# Mutations in a nanobody directed at a Brevundimonas MoaD/ThiS family protein

The nanobody covered a polar, aspartate-rich surface of a MoaD/ThiS family protein from Brevundimonas. The site consisted mostly of loops: a short stretch leading into a helix, and a longer loop containing glycines with exposed backbone. All structures and binding outcomes described here were computed predictions, and none was measured experimentally.

Target sequence: MPKVVMLAELAAIAGWREQNYDVDTLVDLRAQLAKDNPALGERLSASRVRVIVNDVLVHGDQGLNLEDEVAFITPVSGG

Starting nanobody: DVQLQASGGGSVQAGGSLRLSCVASQNIVETWTMGWYRQVPGSQRERVALIDSRRPRYAGSVEGRFTISRDNAKNSIYLQMNNLKPEDSAVYYCRASYDVDYWGQGTQVTVSS

Predicted starting complex, target first:
Amino acid sequence: MPKVVMLAELAAIAGWREQNYDVDTLVDLRAQLAKDNPALGERLSASRVRVIVNDVLVHGDQGLNLEDEVAFITPVSGG
Amino acid sequence: DVQLQASGGGSVQAGGSLRLSCVASQNIVETWTMGWYRQVPGSQRERVALIDSRRPRYAGSVEGRFTISRDNAKNSIYLQMNNLKPEDSAVYYCRASYDVDYWGQGTQVTVSS
């Protein structure tokens, strides 16, 4: 399963720092996160939040592999 | 809005082949994540194949038998299905996604033993 990592304030809202999700794409991941935690889903849709897959910034959707690491970050926080 | 039109389904004998096509109403197949999913009545849709900027991905049950491809000039994706099995029988849907997803109407594939 892809591993999902939440940094800084996003981890506080999520209630976890790392968790695995059985999803096929980033769009599916966002939908599942919002279903599990609506407040997190709303926060992750903010335009400042970025998605990094295996250390590469991703725009739009992307298919996810079993070994992928998906990180949600806010660029201003520096990590 | 994006509209997706899937075609190419039909009935074949086990071991046979089919090629599904999906045409997008906009020039998106090069840059969006495109895919094929299938659904048997009473079950959730399951991923069959995806194609994006990295490389194609397949469900384990179809790997080596199915090939997803795209033709950017025709705004289309395809699913070449070889060595078909009865368990491949389903309605096949194409999907396109960037920020949200869009789904085609589906095309029925029926494989008889």

In the starting model, all three complementarity-determining regions (CDRs) met the longer loop. Binder Thr33, Ser97 and Tyr98 gathered around target Asp61, while binder Asp52, Arg54 and Arg57 followed the target from Gln62 to Asp68. On the shorter stretch, binder Arg47 and Arg95 formed salt bridges with target Asp24 and Asp28, respectively, and binder Leu50 rested against target Thr25. Binder Asp101 lay against target Val27, close to the like charge of target Asp28.

Each variant was made from, and compared with, the best design at that point, termed the parent. All mutations were in the binder.

## Variant 1: Thr33Pro and Arg55Trp

Together, Thr33Pro in CDR1 and Arg55Trp in CDR2 were predicted to diminish binding. Binder Thr33 had lain against target Asp61 and hydrogen-bonded to its backbone, whereas binder Arg55 had only grazed target Asn65. The variant could not be placed reliably on the target. Proline removes a hydroxyl and constrains the backbone, and tryptophan exchanges charge for bulk, so either could have been responsible.

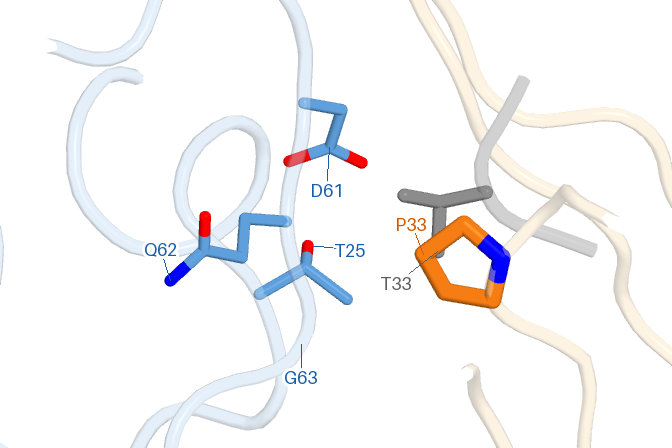
Thr33Pro beside target Thr25, Asp61, Gln62 and Gly63, with the old side chain in gray, the new one in orange and target residues in blue. Throughout, dashed lines are the polar contacts of just the one model drawn; the text goes by what most predictions agree on, which may be fewer bonds.

## Variant 2: Thr33Val

Thr33Val was predicted to boost binding. Valine retains the branched shape of threonine but has a methyl in place of the hydroxyl. It gave up the hydrogen bond to the backbone of target Asp61, stayed in contact with that residue and also reached target Gln62. A close nonpolar fit thus appeared more valuable here than the polar bond. This variant became the parent.

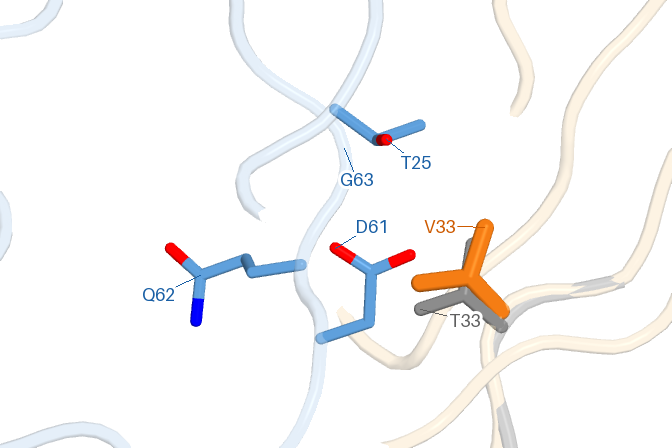
Thr33Val with target Thr25, Asp61, Gln62 and Gly63.

## Variant 3: Arg57Gly and Tyr98Leu

The variant combining Arg57Gly in CDR2 with Tyr98Leu in CDR3 was expected to be a much weaker binder. In the parent, Arg57 had brushed target Leu64 and Asn65, while binder Tyr98 had rested on target His59 and Gly60 and shared a backbone hydrogen bond with target Asp61. No dependable model of the new complex emerged. Loss of the flat aromatic ring was a plausible cause, but so was the flexibility that glycine brings to CDR2.

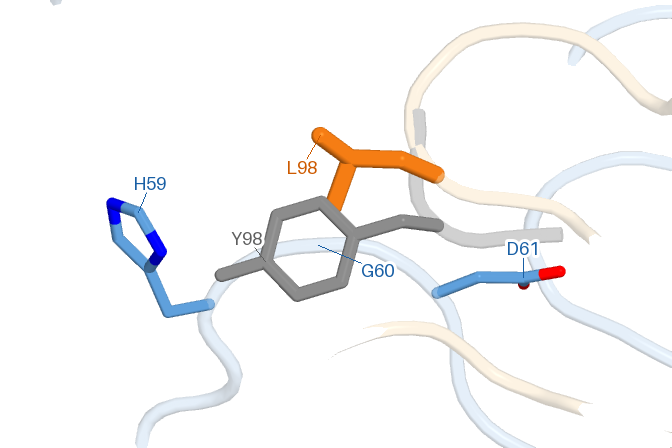
Tyr98Leu with target His59, Gly60 and Asp61.

## Variant 4: Ser97Ala

Ser97Ala, in CDR3, was predicted to be strongly deleterious. The serine had sat against target Asp61 and hydrogen-bonded to it, and with alanine the binding geometry became uncertain. Because alanine differs from serine only in lacking the hydroxyl, the result suggested that this hydrogen bond was an anchor of the interface.

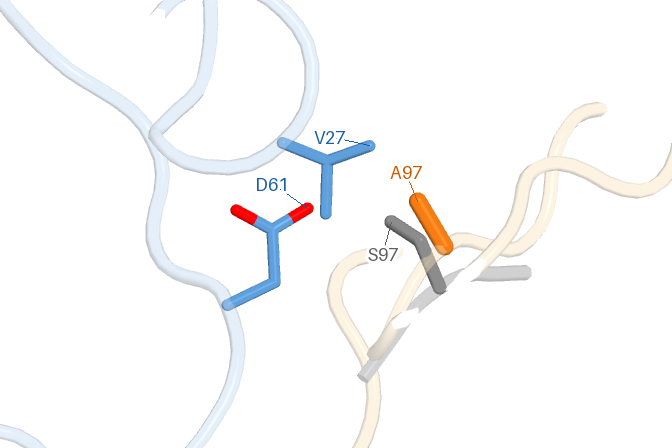
Ser97Ala near target Val27 and Asp61.

## Variant 5: Arg54Asp

Arg54Asp, a charge reversal in CDR2, underperformed the parent in silico. The arginine had contacted target Gln62 and formed a salt bridge with target Asp68. The contacts of the aspartate could not be assigned with confidence. It may have been repelled by target Asp68, and its short polar side chain was probably a poor substitute against target Gln62.

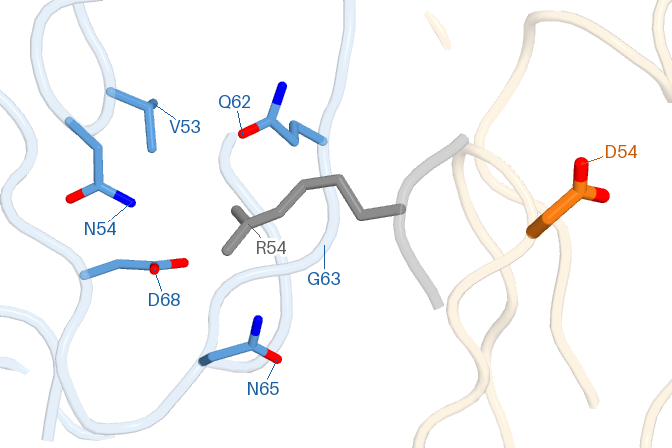
Arg54Asp, with the variant superimposed on the parent's pose, near target Gln62, Gly63, Asn65 and Asp68.

## Variant 6: Ser97Asn

Ser97Asn was predicted to diminish binding sharply. The parent's hydrogen bond from Ser97 to target Asp61 had no identifiable replacement, as the variant lacked a well-defined placement. Asparagine can donate hydrogen bonds, but it is larger and holds its donor farther from the backbone. Taken with Ser97Ala, this suggested a need for a donor of serine's size and reach.

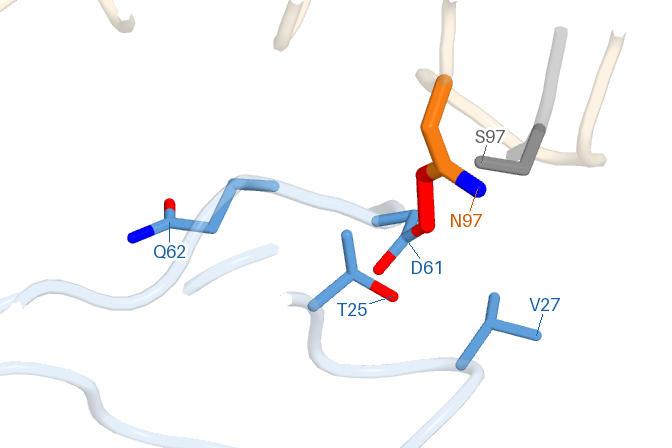
Ser97Asn among target Thr25, Val27, Asp61 and Gln62.

## Variant 7: Tyr98Lys

With Tyr98Lys, the nanobody was expected to be a weaker binder. The tyrosine had covered target His59 and Gly60, and the lysine variant gave no trustworthy bound arrangement. Lysine could in principle preserve the backbone hydrogen bond to target Asp61, so the likelier deficit lay in the side chain: a flexible, charged chain offers little flat surface to lay over a glycine.

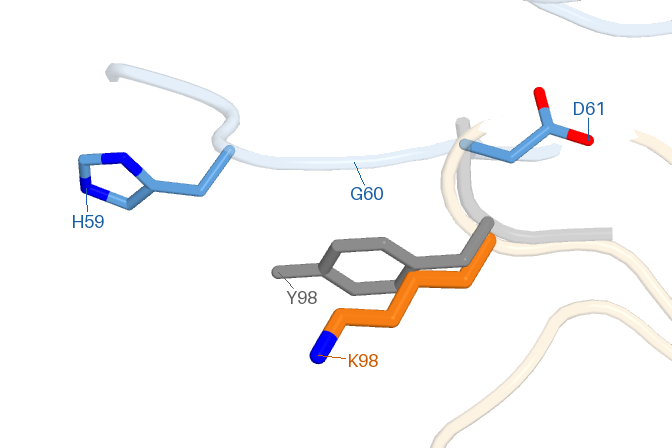
Tyr98Lys alongside target His59, Gly60 and Asp61.

## Variant 8: Val33Ala

Val33Ala was predicted to be deleterious. Valine had touched both Asp61 and Gln62 of the target, whereas alanine reached only Asp61. Binder Arg95 gained a salt bridge with target Asp61, but this evidently did not compensate. The result supported the idea that the methyl groups of valine filled useful space against the target loop.

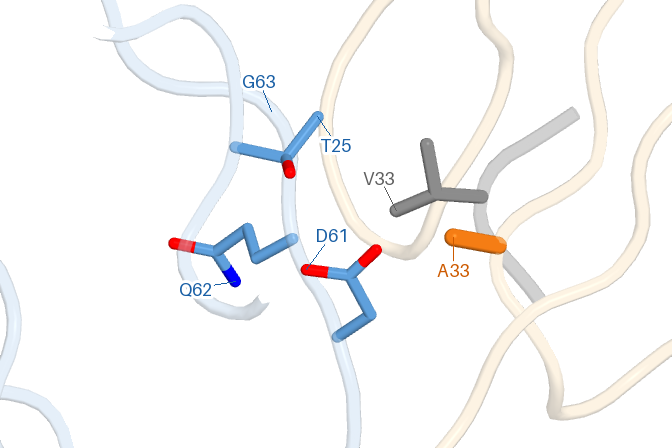
Val33Ala next to target Thr25, Asp61, Gln62 and Gly63.

## Variant 9: Arg54Ile and Tyr98Arg

The pairing of Arg54Ile with Tyr98Arg underperformed in silico. It removed both the charge that had engaged target Asp68 and the ring that had lain over target His59 and Gly60. The resulting model was too uncertain to show what replaced them, and this variant alone could not apportion the loss between the mutations.

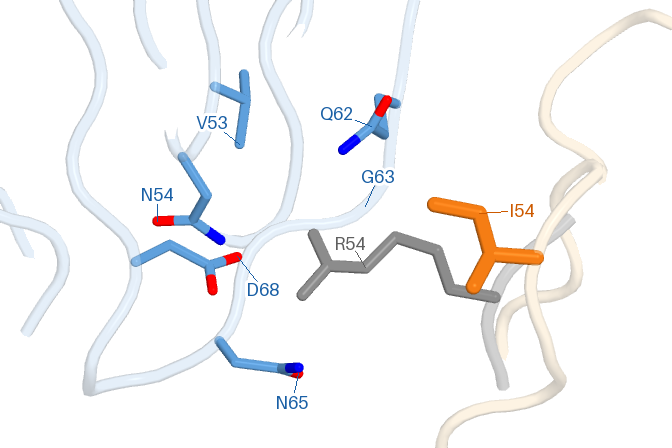
Arg54Ile near target Gln62, Gly63, Asn65 and Asp68.

## Variant 10: Val33Pro

Val33Pro was expected to yield a far weaker binder. Valine had fitted against target Asp61 and Gln62, but with proline the nanobody had no convincing position on the target. Although also nonpolar, proline lacks a backbone NH and restricts backbone angles, so it may have distorted the end of CDR1. That reading was consistent with variant 1, which also had proline here.

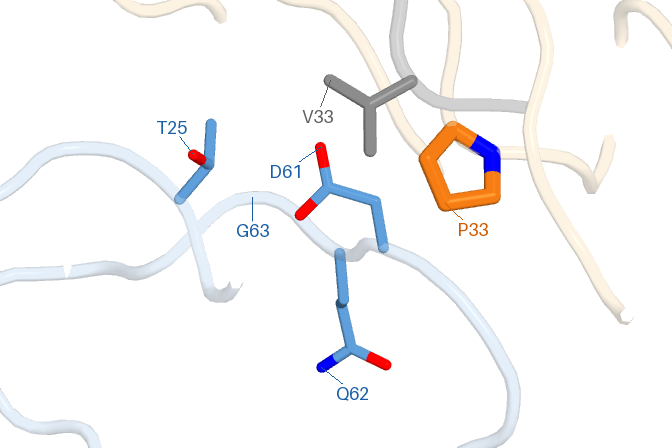
Val33Pro with target Thr25, Asp61, Gln62 and Gly63.

## Variant 11: Arg95Lys

Arg95Lys, at the base of CDR3, was predicted to diminish binding greatly. The arginine had formed a salt bridge with target Asp28, and no reliable complex was obtained with lysine. Positive charge alone therefore seemed insufficient. The longer reach of arginine, or the ability of its planar guanidinium group to engage both oxygens of a carboxylate, may have been required.

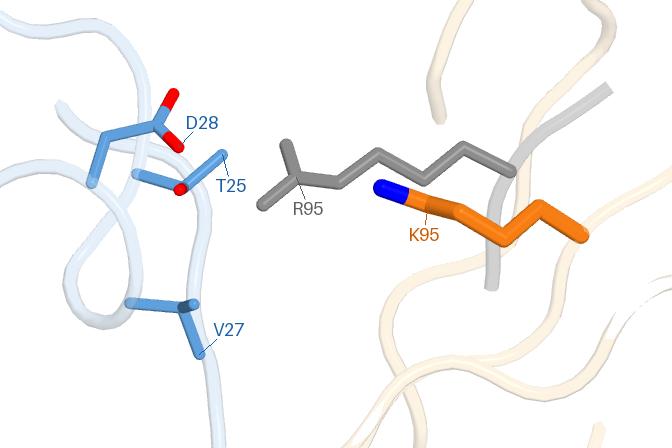
Arg95Lys beside target Thr25, Val27 and Asp28.

## Variant 12: Arg54Ile

On its own, Arg54Ile was predicted to be roughly neutral. Isoleucine lost the salt bridge with target Asp68 but maintained contact with target Gln62. The bridge thus appeared dispensable, and the cost of Arg54Asp more likely came from introducing a short, acidic side chain. The result also pointed to Tyr98Arg as the main liability in variant 9. The parent kept Arg54.

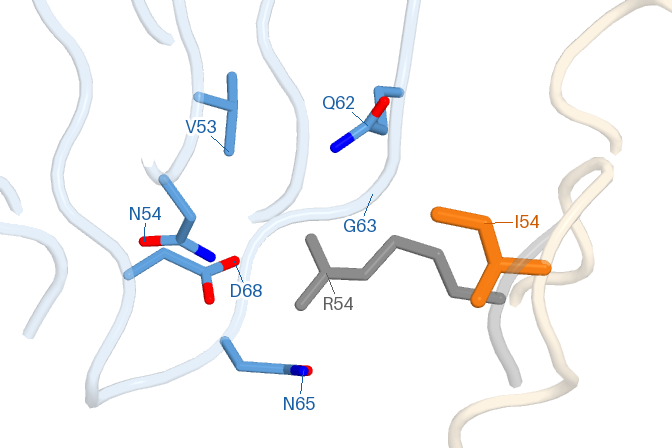
Arg54Ile with target Gln62, Gly63, Asn65 and Asp68.

## Variant 13: Val100Glu and Asp101Ala

The adjacent CDR3 mutations Val100Glu and Asp101Ala were jointly predicted to be beneficial. Neither position had a persistent target contact in the parent, and both new residues only skimmed target Val27, which explained little. Binder Asp101 had been close to target Asp28 in the starting model, so its removal may have eased repulsion, but neither mutation was tested alone. Both were carried forward with Thr33Val as the new parent.

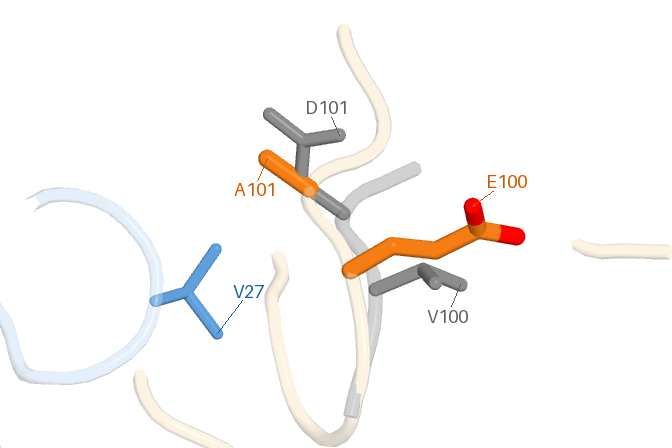
Val100Glu and Asp101Ala near target Val27.

## Variant 14: Glu100Met

Glu100Met left predicted binding about the same. Methionine, like glutamate, made only glancing contact with target Val27. Since an acidic and a nonpolar side chain served about equally, the preceding gain probably did not depend on a negative charge at binder position 100. Glu100 was retained.

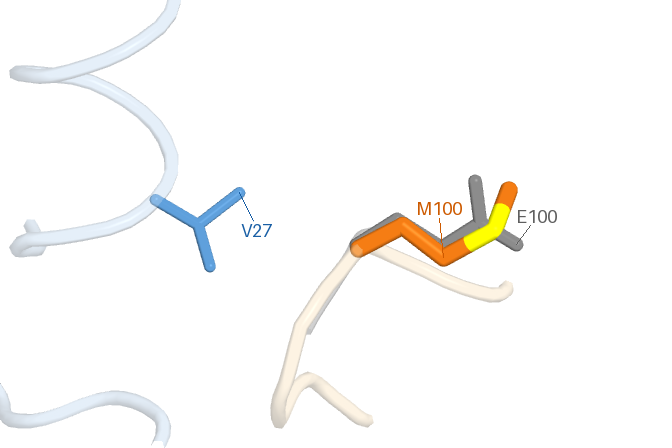
Glu100Met beside target Val27.

## Variant 15: Tyr98Asp

Tyr98Asp underperformed the parent by a wide margin in silico. Aspartate preserved the backbone hydrogen bond with target Asp61 but lost the contacts of tyrosine with target His59 and Gly60. The backbone bond was thus apparently not enough without the ring. Placing a carboxylate near target Asp61 may have added repulsion, which would fit the milder losses seen with basic residues here.

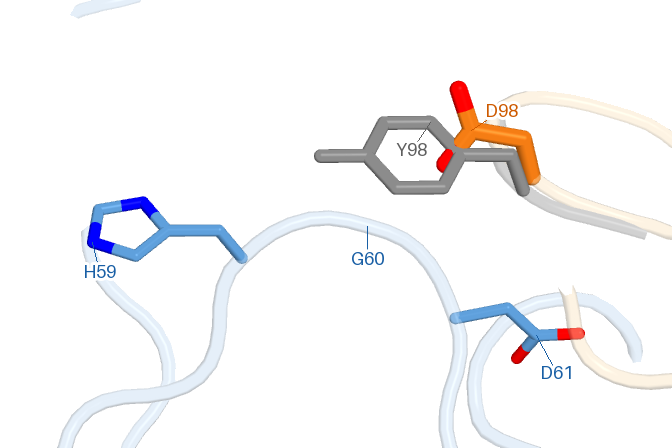
Tyr98Asp with target His59, Gly60 and Asp61.

## Variant 16: Leu50Tyr and Arg57His

Leu50Tyr and Arg57His, both in CDR2, were together predicted to be highly deleterious. Binder Leu50 had leaned on target Asp24, whereas tyrosine instead met target Gly63 and hydrogen-bonded to target Asn65. Histidine at binder position 57 still hydrogen-bonded to target Asn65 but no longer lay closely against it. The lost contacts, the added bulk or the reduced positive charge could each have outweighed the new hydrogen bond, and the mutations were not examined separately.

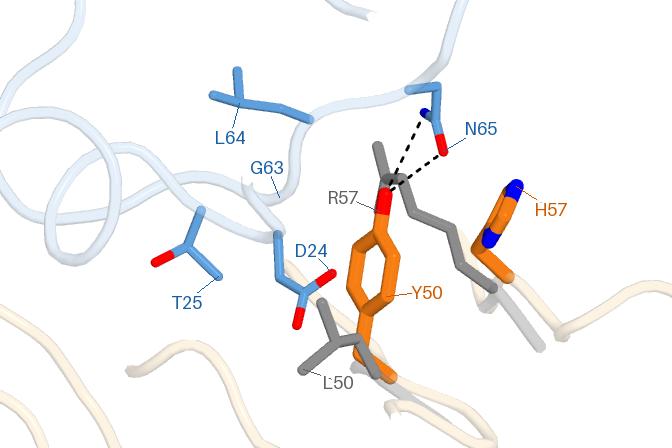
Leu50Tyr and Arg57His among target Asp24, Thr25, Gly63, Leu64 and Asn65.

## Variant 17: Ile28Val and Glu30Ser

In CDR1, the combination of Ile28Val and Glu30Ser was predicted to be essentially neutral. Neither position engaged the target consistently before or after mutation, in keeping with a location outside the binding surface. The mutations were not carried forward.

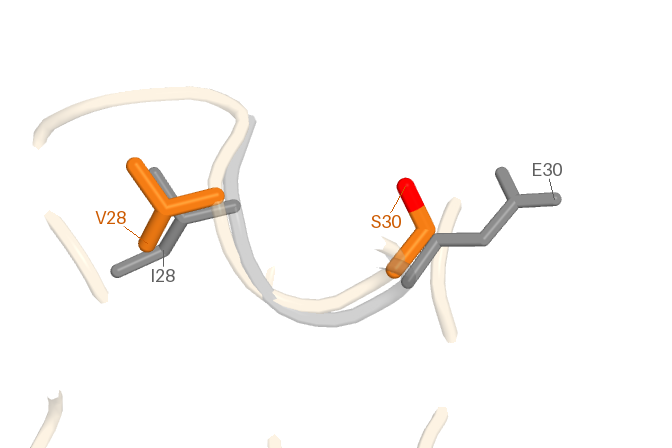
Ile28Val and Glu30Ser, with no target residue near enough to be drawn.

## Variant 18: Arg55Gly

Arg55Gly, in CDR2, outperformed the parent in silico. Neither the arginine nor the glycine had a sustained contact with the target, so the contacts did not explain the gain. Glycine permits backbone angles unfavorable to other residues and might have eased the turn between binder Arg54 and Arg57, although this remained conjecture. The variant became the parent.

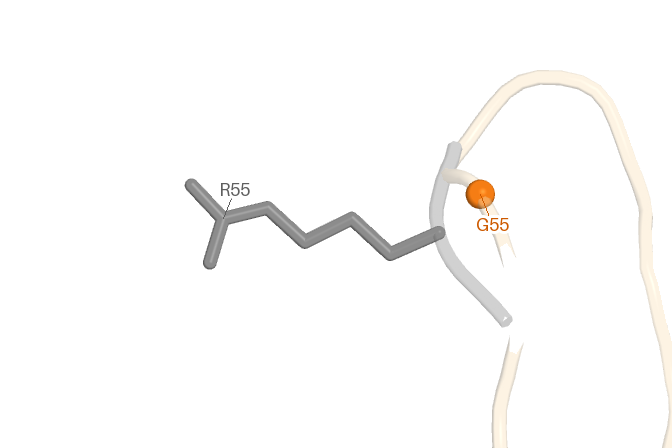
Arg55Gly, with no target residue close enough to appear.

## Variant 19: Arg95Leu and Tyr98Leu

A nanobody bearing Arg95Leu and Tyr98Leu was expected to be a much weaker binder. In the parent, Arg95 had paired with target Asp28, and binder Tyr98 had rested on target Gly60 while bonding through its backbone to target Asp61. The variant's position on the target was unresolved. Leucine supplies neither a charge nor an aromatic face, and earlier single mutations had shown both positions to be sensitive, so both changes may have contributed.

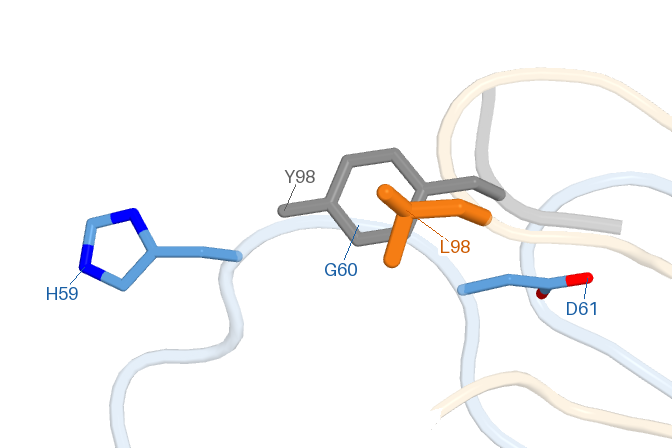
Tyr98Leu next to target His59, Gly60 and Asp61.

## Final design: Thr33Val, Arg55Gly, Val100Glu and Asp101Ala

Variant 18 was the best design overall. It was expected to be a much stronger binder than the starting nanobody, and its interface was modelled with moderate confidence.

Final sequence: DVQLQASGGGSVQAGGSLRLSCVASQNIVETWVMGWYRQVPGSQRERVALIDSRGPRYAGSVEGRFTISRDNAKNSIYLQMNNLKPEDSAVYYCRASYDEAYWGQGTQVTVSS

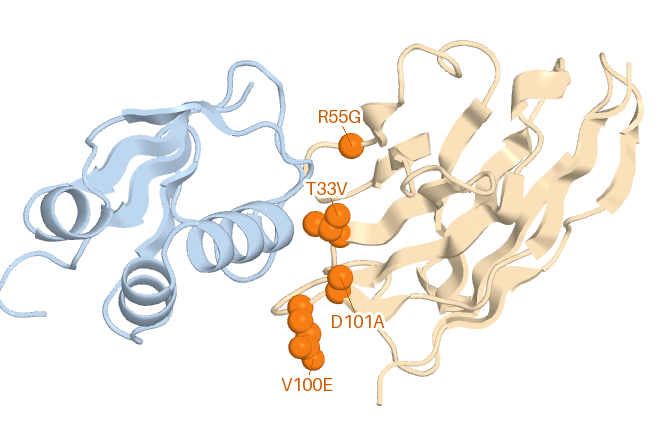
The final complex, with the target in pale blue, the binder in pale orange and the side chains that differ from the start as orange spheres.

## What the predictions favored against this target

The predictions favored a close fit around target Gly60, Asp61 and Gln62. This called for a small, branched nonpolar residue at binder position 33 (valine), a short hydrogen-bond donor at 97 (serine) and a broad, flat side chain at 98 (tyrosine, the only aromatic examined there). At the target helix, they favored arginine at binder position 95 to pair with target Asp28.

Further contacts completed the final model. Binder Tyr37, Arg47 and Leu50 surrounded target Asp24, binder Asp52 and Arg54 hydrogen-bonded to the backbone of target Gly63, and binder Arg57 hydrogen-bonded to target Asn65. Of these, only Arg54 was mutated alone, and it could be exchanged for isoleucine at no evident cost. At the periphery of the binder, the predictions preferred Gly55 and the combination of Glu100 with Ala101, and they tolerated Met100 or Val28 with Ser30.

The changes to avoid in the binder were proline or alanine at 33, aspartate at 54, lysine at 95, alanine or asparagine at 97, charged residues at 98, and Tyr50 combined with His57. Leucine at 95 or 98 appeared only in double mutants, which fared very poorly in silico. Although the target surface was acidic, keeping or adding positive charge did not suffice, and the predictions favored side chains whose shape and reach matched their particular partners.